# Designing a minibinder for a DUF2891 protein

The target is a DUF2891 domain-containing protein from Pseudomonadota.

Target sequence: MTTHYPDDAAIERLARGLIERSLPKSVWTHAAHFGAALWLLRAHGLSETTRRMPSIIRAYNEATATPNTDDSGYHETITLASLRAADALLAARPGAPLHEILDELMATTMGRPDWLLAHWSKAVLFSVAARRGWVEPDLAPFQP

Starting binder: SEEDEEAIEAIAEAFEGMSDERKFQTIWALKRRAAETGDPFWQEAAEAVMRVDEQSGGDYAQLFYQ

Co-folded model of the target and the binder:
Amino acid sequence: MTTHYPDDAAIERLARGLIERSLPKSVWTHAAHFGAALWLLRAHGLSETTRRMPSIIRAYNEATATPNTDDSGYHETITLASLRAADALLAARPGAPLHEILDELMATTMGRPDWLLAHWSKAVLFSVAARRGWVEPDLAPFQP
Amino acid sequence: SEEDEEAIEAIAEAFEGMSDERKFQTIWALKRRAAETGDPFWQEAAEAVMRVDEQSGGDYAQLFYQ
Repeated sequence: MTTHYPDDAAIERLARGLIERSLPKSVWTHAAHFGAALWLLRAHGLSETTRRMPSIIRAYNEATATPNTDDSGYHETITLASLRAADALLAARPGAPLHEILDELMATTMGRPDWLLAHWSKAVLFSVAARRGWVEPDLAPFQP
Repeated sequence: SEEDEEAIEAIAEAFEGMSDERKFQTIWALKRRAAETGDPFWQEAAEAVMRVDEQSGGDYAQLFYQ
């Protein structure tokens, strides 16, 4: 199993770096997205994390020259789906170290950047509507 | 550097002719290498191929923008 972060202190530094906009863009990877999500979910729960994440990501994107437009930057459907899936895994592993949960997550199909395309067609997922808000999947039910 | 720019252009040219599956894997591999090394070359290469993907009507770059 691939190790993405050595401990939960590294996961906390990742999440704080995102929030503070100090995290280098090159290390804001697919694994880093889930790592930050897991930390925020454990710290604040799903409801609060869902409320805060859009502004956190938009601000990070602005600070790192990633435009937030109808075809770039913050994506609400992807963000909400990812938060729900990460929260479900977190709930299934109460008390487990976040870095271990991340390694388990990344070893599944969720570890692929294209994992949501099993549930949404490209046309639907990359639509302006899906970027702006929650859009229901058109290919298969998304359970989390 | 000028050598880096030539290498990145060569990567982008090779990328343009790749199958959809290889394009996805190439973007992903370049982004992983950027994170592993911290060398701006790999991030710049990833951005170059993502731009080619967007210009050709591909959707793979969007998987990597958030």

Every structure and every verdict on binding here comes from computation, and none from experiment.

1. L63P, in the binder's fourth helix, makes the design far less likely to bind, by the model. The leucine rests against the target's D114 and F126, but with proline the binder can no longer be placed reliably on the target. Proline lacks the backbone hydrogen bond donor that a helix uses, so it probably distorts this segment as well as removing the leucine's packing. The starting design remains the reference, the best so far and the basis for the next variant.

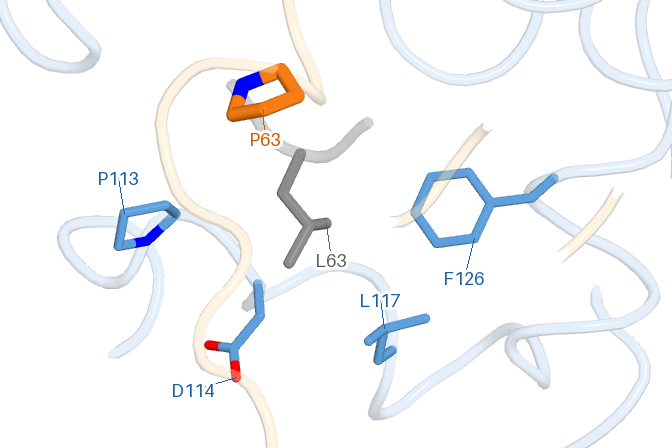
L63P is shown near the target's P113, D114, L117 and F126, with the old side chain in gray, the new one in orange and target residues in blue. Only one of the repeated predictions is pictured each time, with dashes for its possible hydrogen bonds; only those that persist from model to model count as bonds in the text.

2. Y60W, in the same helix, outperforms the reference in silico. Tyrosine lies against the target's K122 and hydrogen bonds to it. Tryptophan gives up that bond, keeps the packing and also reaches the target's L117, which suggests that a broader ring suits this spot. Elsewhere, binder D20 gains a salt bridge with K122 and binder Q62 meets the target's D71, while binder Q66 loses a backbone hydrogen bond to the target's W28. Y60W is carried forward.

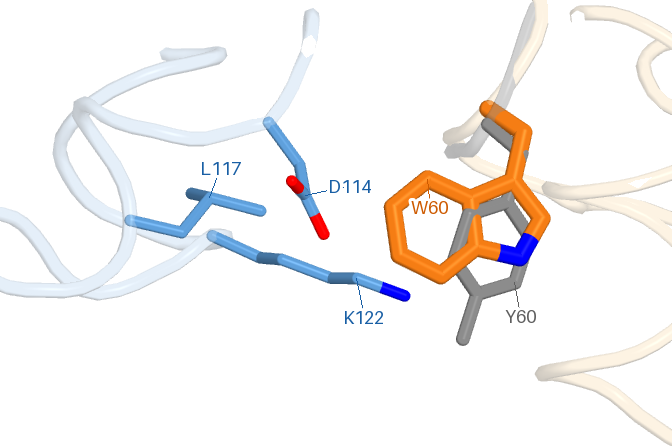
Y60W is shown with the target's D114, L117 and K122.

3. With R32E in the second helix and E54R in the third, the design is more likely to bind, by the model. Neither original residue has a lasting contact with the target. The new E32 only grazes the target's T29, while R54 forms a salt bridge with its D71. Swapping a negative charge for a positive one beside an aspartate is a plausible benefit, though this variant cannot separate the two substitutions. Both enter the reference.

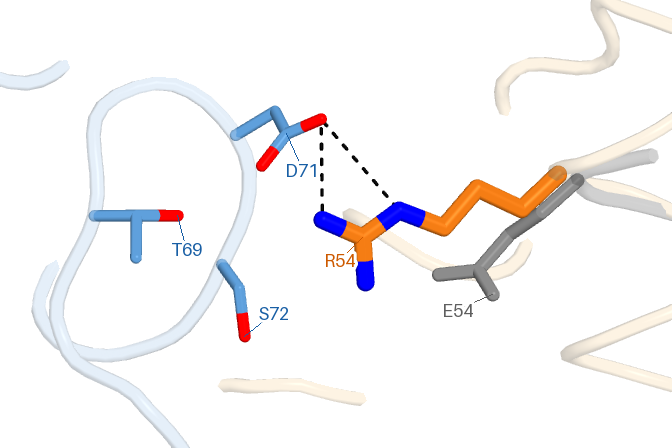
E54R appears beside the target's T69, D71 and S72.

4. F24H, in the second helix, underperforms in silico by a wide margin. Like phenylalanine, histidine sits against the target's P113 and D114, and it even adds a hydrogen bond to D114. However, binder W60 loses its packing against the target's K122. A nonpolar ring may suit the proline surface better, with the new bond failing to repay the cost of taking histidine out of water. F24 stays.

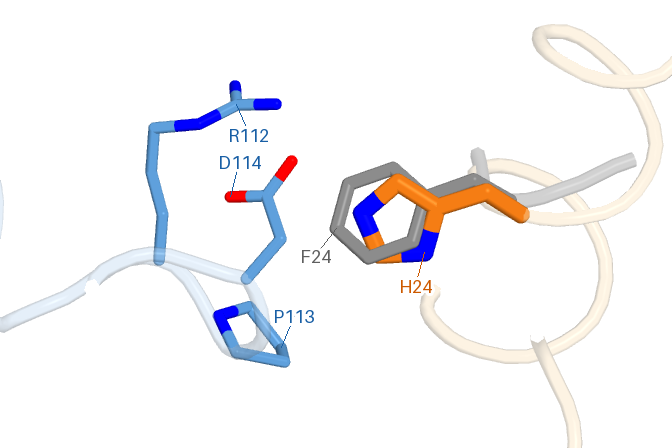
F24H is drawn with the target's R112, P113 and D114.

5. Pairing E32G with A34Q, both in the second helix, leaves the design much less likely to bind, by the model. Glycine drops the faint contact with the target's T29, while glutamine presses on the target's S26, which alanine only brushes. Meanwhile, binder Q43 loses its own contact with S26, and binder E47 loses its salt bridge to the target's K25. The glutamine may displace these neighbors, or the flexible glycine may loosen the helix. Neither is kept.

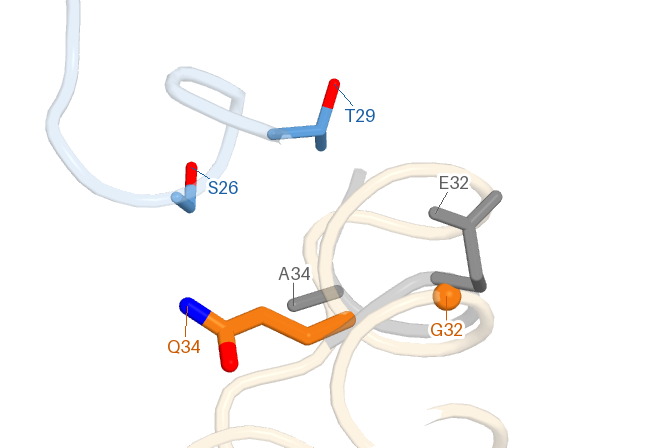
A34Q and E32G are shown with the target's S26 and T29.

6. F24H in the second helix together with Q62R in the fourth falls far below the reference in silico. In the reference, F24 covers the target's P113 and D114, while Q62 lies against its D71 and F126 and hydrogen bonds to its R131. The variant has no dependable bound structure to compare. An arginine could repel R131, but F24H is already very costly alone, so the share due to Q62R is unknown. The reference is unchanged.

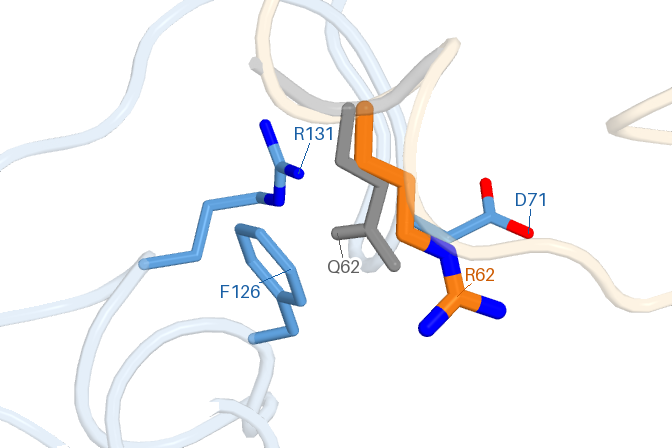
Q62R appears with the target's D71, F126 and R131.

7. A34G, in the second helix, is about as likely to bind as the reference, by the model. Alanine and glycine both just skim the target's S26, so the methyl group seems to add little to the interface. The reference keeps A34.

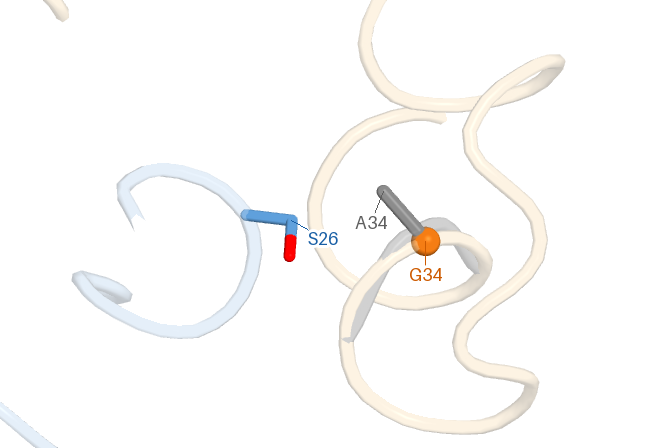
A34G is shown next to the target's S26.

8. R54E, which restores the starting residue in the third helix, underperforms in silico. The salt bridge with the target's D71 disappears, leaving a glancing contact with its S72. Since binder E32 is still present, this variant isolates position 54 and supports a preference for positive over negative charge near D71. R54 is retained.

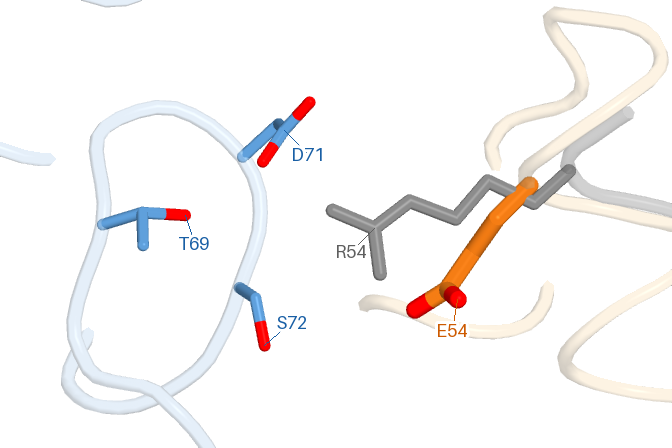
R54E is drawn with the target's T69, D71 and S72.

9. W60Y and Q62Y, both in the fourth helix, give a design that is far less likely to bind, by the model. Y60 recovers the hydrogen bond to the target's K122 but no longer reaches its L117. Y62 still lies against the target's D71 and F126, but lacks glutamine's hydrogen bond to R131. Variant 2 already favors tryptophan at position 60, and the lost bond to R131 may add to the cost. Both substitutions are dropped.

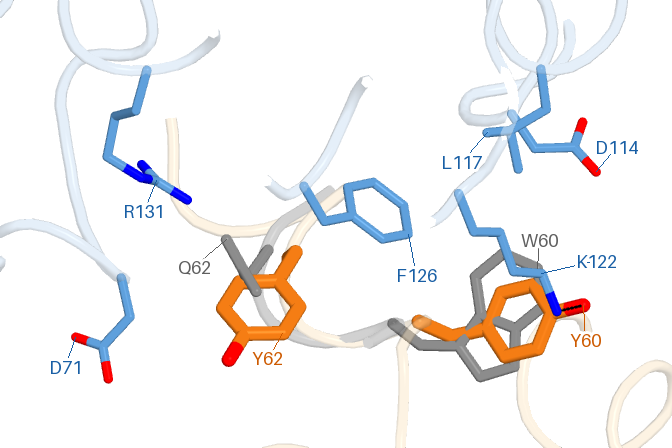
Q62Y and W60Y are shown among the target's D71, D114, L117, K122, F126 and R131.

10. K31M, in the second helix, outperforms the reference in silico. Its own contacts hardly explain why: lysine brushes the target's S26 and T29, and methionine brushes the target's S26 and W28. The benefit may be indirect, as binder Q43 and Y65 now settle against the target's K25, and Q43 hydrogen bonds to the backbone of S26. Removing a positive charge may ease the approach to K25. Although binder R54 loses its salt bridge with the target's D71, this variant becomes the reference.

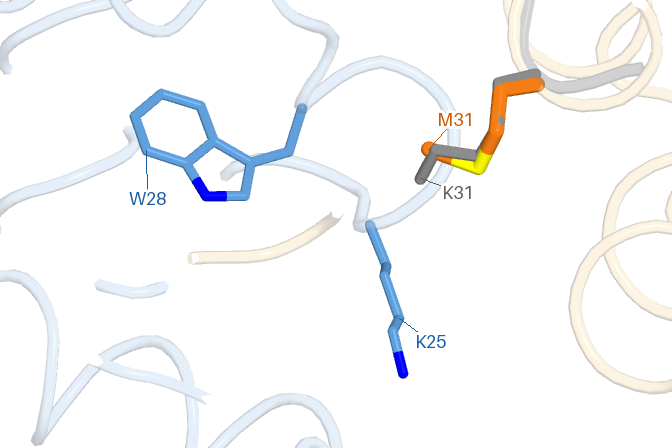
K31M appears with the target's K25 and W28.

11. E32I, one position along, performs about level with the reference in silico. Glutamate's light touch on the target's T29 goes, and isoleucine finds no consistent partner, although binder A35 gains packing against the target's V27. Position 32 seems to contribute little directly, and E32 stays.

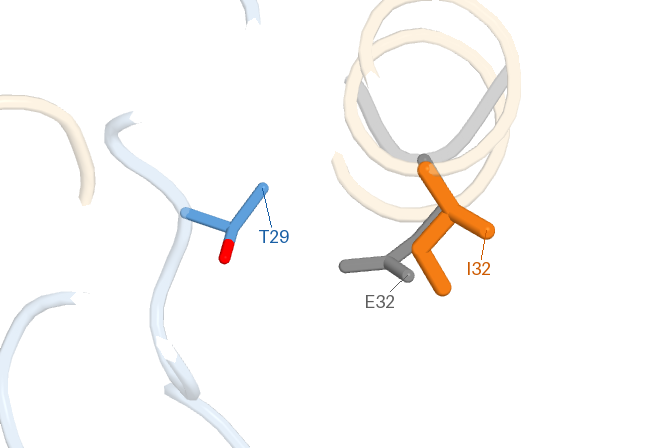
E32I is shown near the target's T29.

12. Combining A35T in the second helix with E47K in the third makes the design much less likely to bind, by the model. Where alanine only skims the target, threonine hydrogen bonds to the backbone of its S26 and leans on its T29. But K47 loses the salt bridge with the target's K25, and binder Q43 loses both its K25 packing and its bond to S26. Repulsion between the lysines is a likely cause, though the larger threonine could also shift the fit. Neither is carried forward.

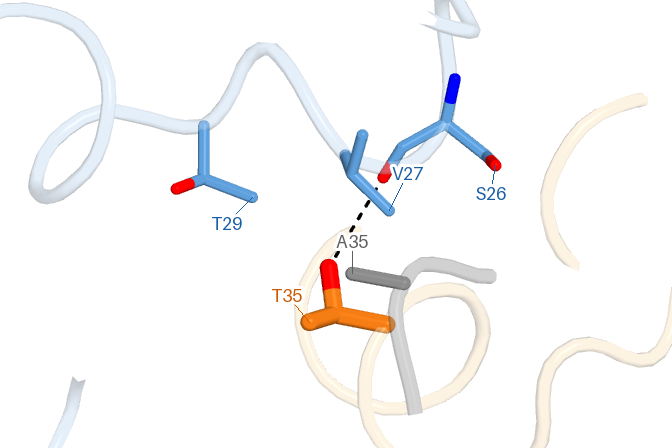
A35T is drawn with the target's S26, V27 and T29.

13. D59L, in the fourth helix, underperforms the reference in silico. Aspartate rests against the target's F126, and leucine keeps that contact while adding one with K122, so the contacts do not account for the result. One possibility is that a negative charge is useful near the target's lysine even without a salt bridge. D59 stays.

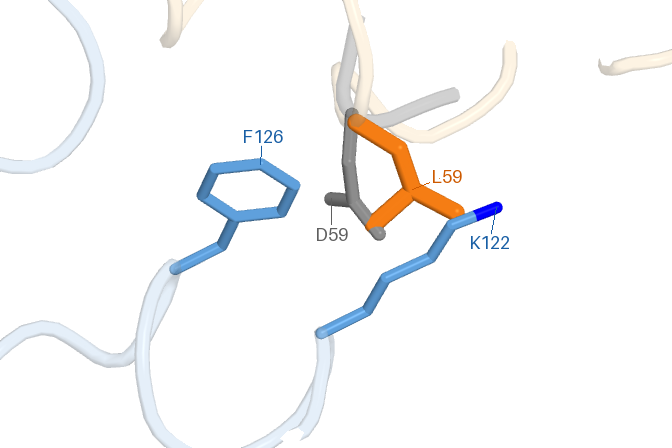
D59L appears beside the target's K122 and F126.

14. With W28Y in its second helix, the binder is less likely to bind, by the model. The binder's tryptophan spans the target's R112 and P113. Tyrosine keeps P113 and hydrogen bonds to the backbone of the target's G111, but lets go of R112. As at position 60, the broader ring appears to be worth more than the hydroxyl's bond, and the reference keeps it.

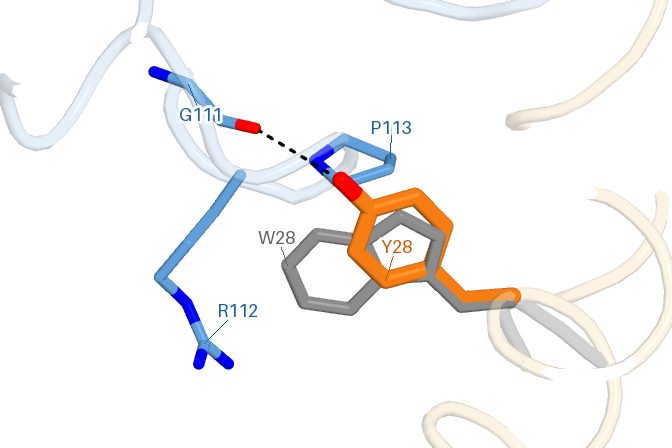
W28Y is shown with the target's G111, R112 and P113.

15. E47Q, in the third helix, underperforms in silico. Glutamine has nearly the shape of glutamate but no charge, and the salt bridge with the target's K25 fades to a marginal contact. Hydrogen bonds from binder Q43 to the target's S26 and from binder Q66 to its H33 also go. This single substitution suggests that the negative charge itself helps seat the binder, and E47 is retained.

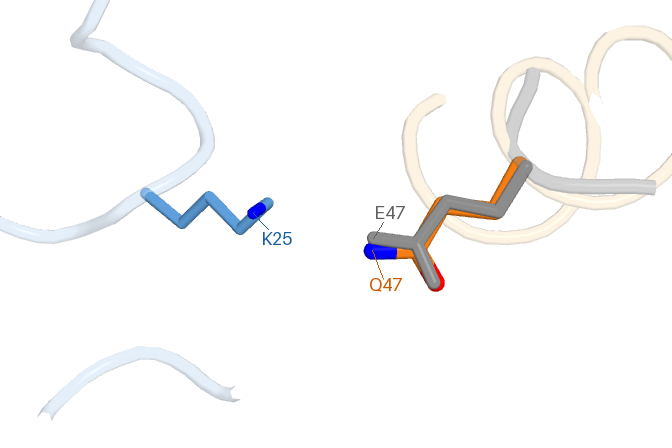
E47Q is drawn next to the target's K25.

16. W28D, in the binder's second helix, is far less likely to bind, by the model. Aspartate still meets the target's P113, but it loses the packing against R112 and forms no salt bridge with that arginine. Taken with W28Y, this suggests that the site rewards a large, flat surface, with the penalty growing as the side chain shrinks. The tryptophan stays.

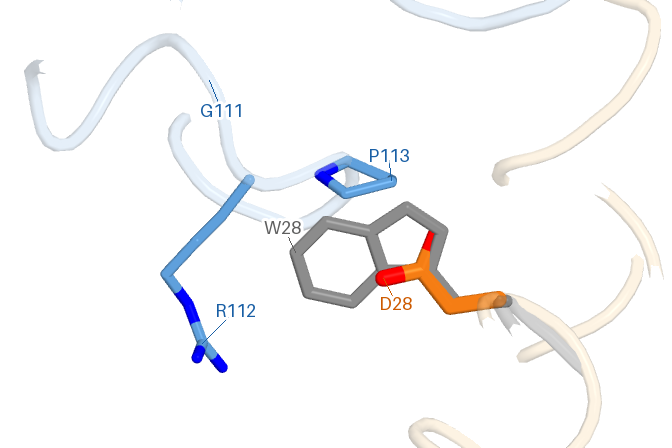
W28D appears with the target's G111, R112 and P113.

The best design overall is variant 10, which carries K31M, R32E, E54R and Y60W. It far outperforms the starting binder in silico, and its interface is predicted with confidence.

Final binder: SEEDEEAIEAIAEAFEGMSDERKFQTIWALMERAAETGDPFWQEAAEAVMRVDRQSGGDWAQLFYQ

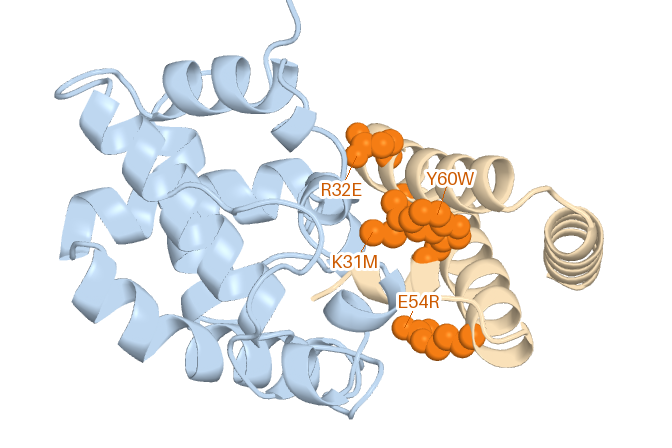
The whole final complex is shown with the target in pale blue, the binder in pale orange and the side chains that differ from the start as orange spheres.

Against this target, the predictions favor large, mostly nonpolar side chains facing the stretch from R112 to F126. On the binder, that means phenylalanine at 24 and tryptophan at 28 around the target's P113, tryptophan at 60 against its L117 and K122, and leucine at 63 against its D114 and F126.

Around that patch, they favor well-matched polar residues: glutamate at binder position 47 for the target's K25, aspartate over leucine at 59, and probably glutamine at 62 for the target's R131, though that position is never changed alone. Arginine is preferred to glutamate at binder position 54, although its salt bridge is absent from the final model. Methionine is preferred to lysine at 31, perhaps because it helps binder Q43 and Y65 engage the target.

The predictions tolerate isoleucine at binder position 32 and glycine at 34. They disfavor proline at 63, removing the negative charge at 47, and smaller or more polar replacements for the rings at 24, 28 and 60, even when the replacement brings a new hydrogen bond.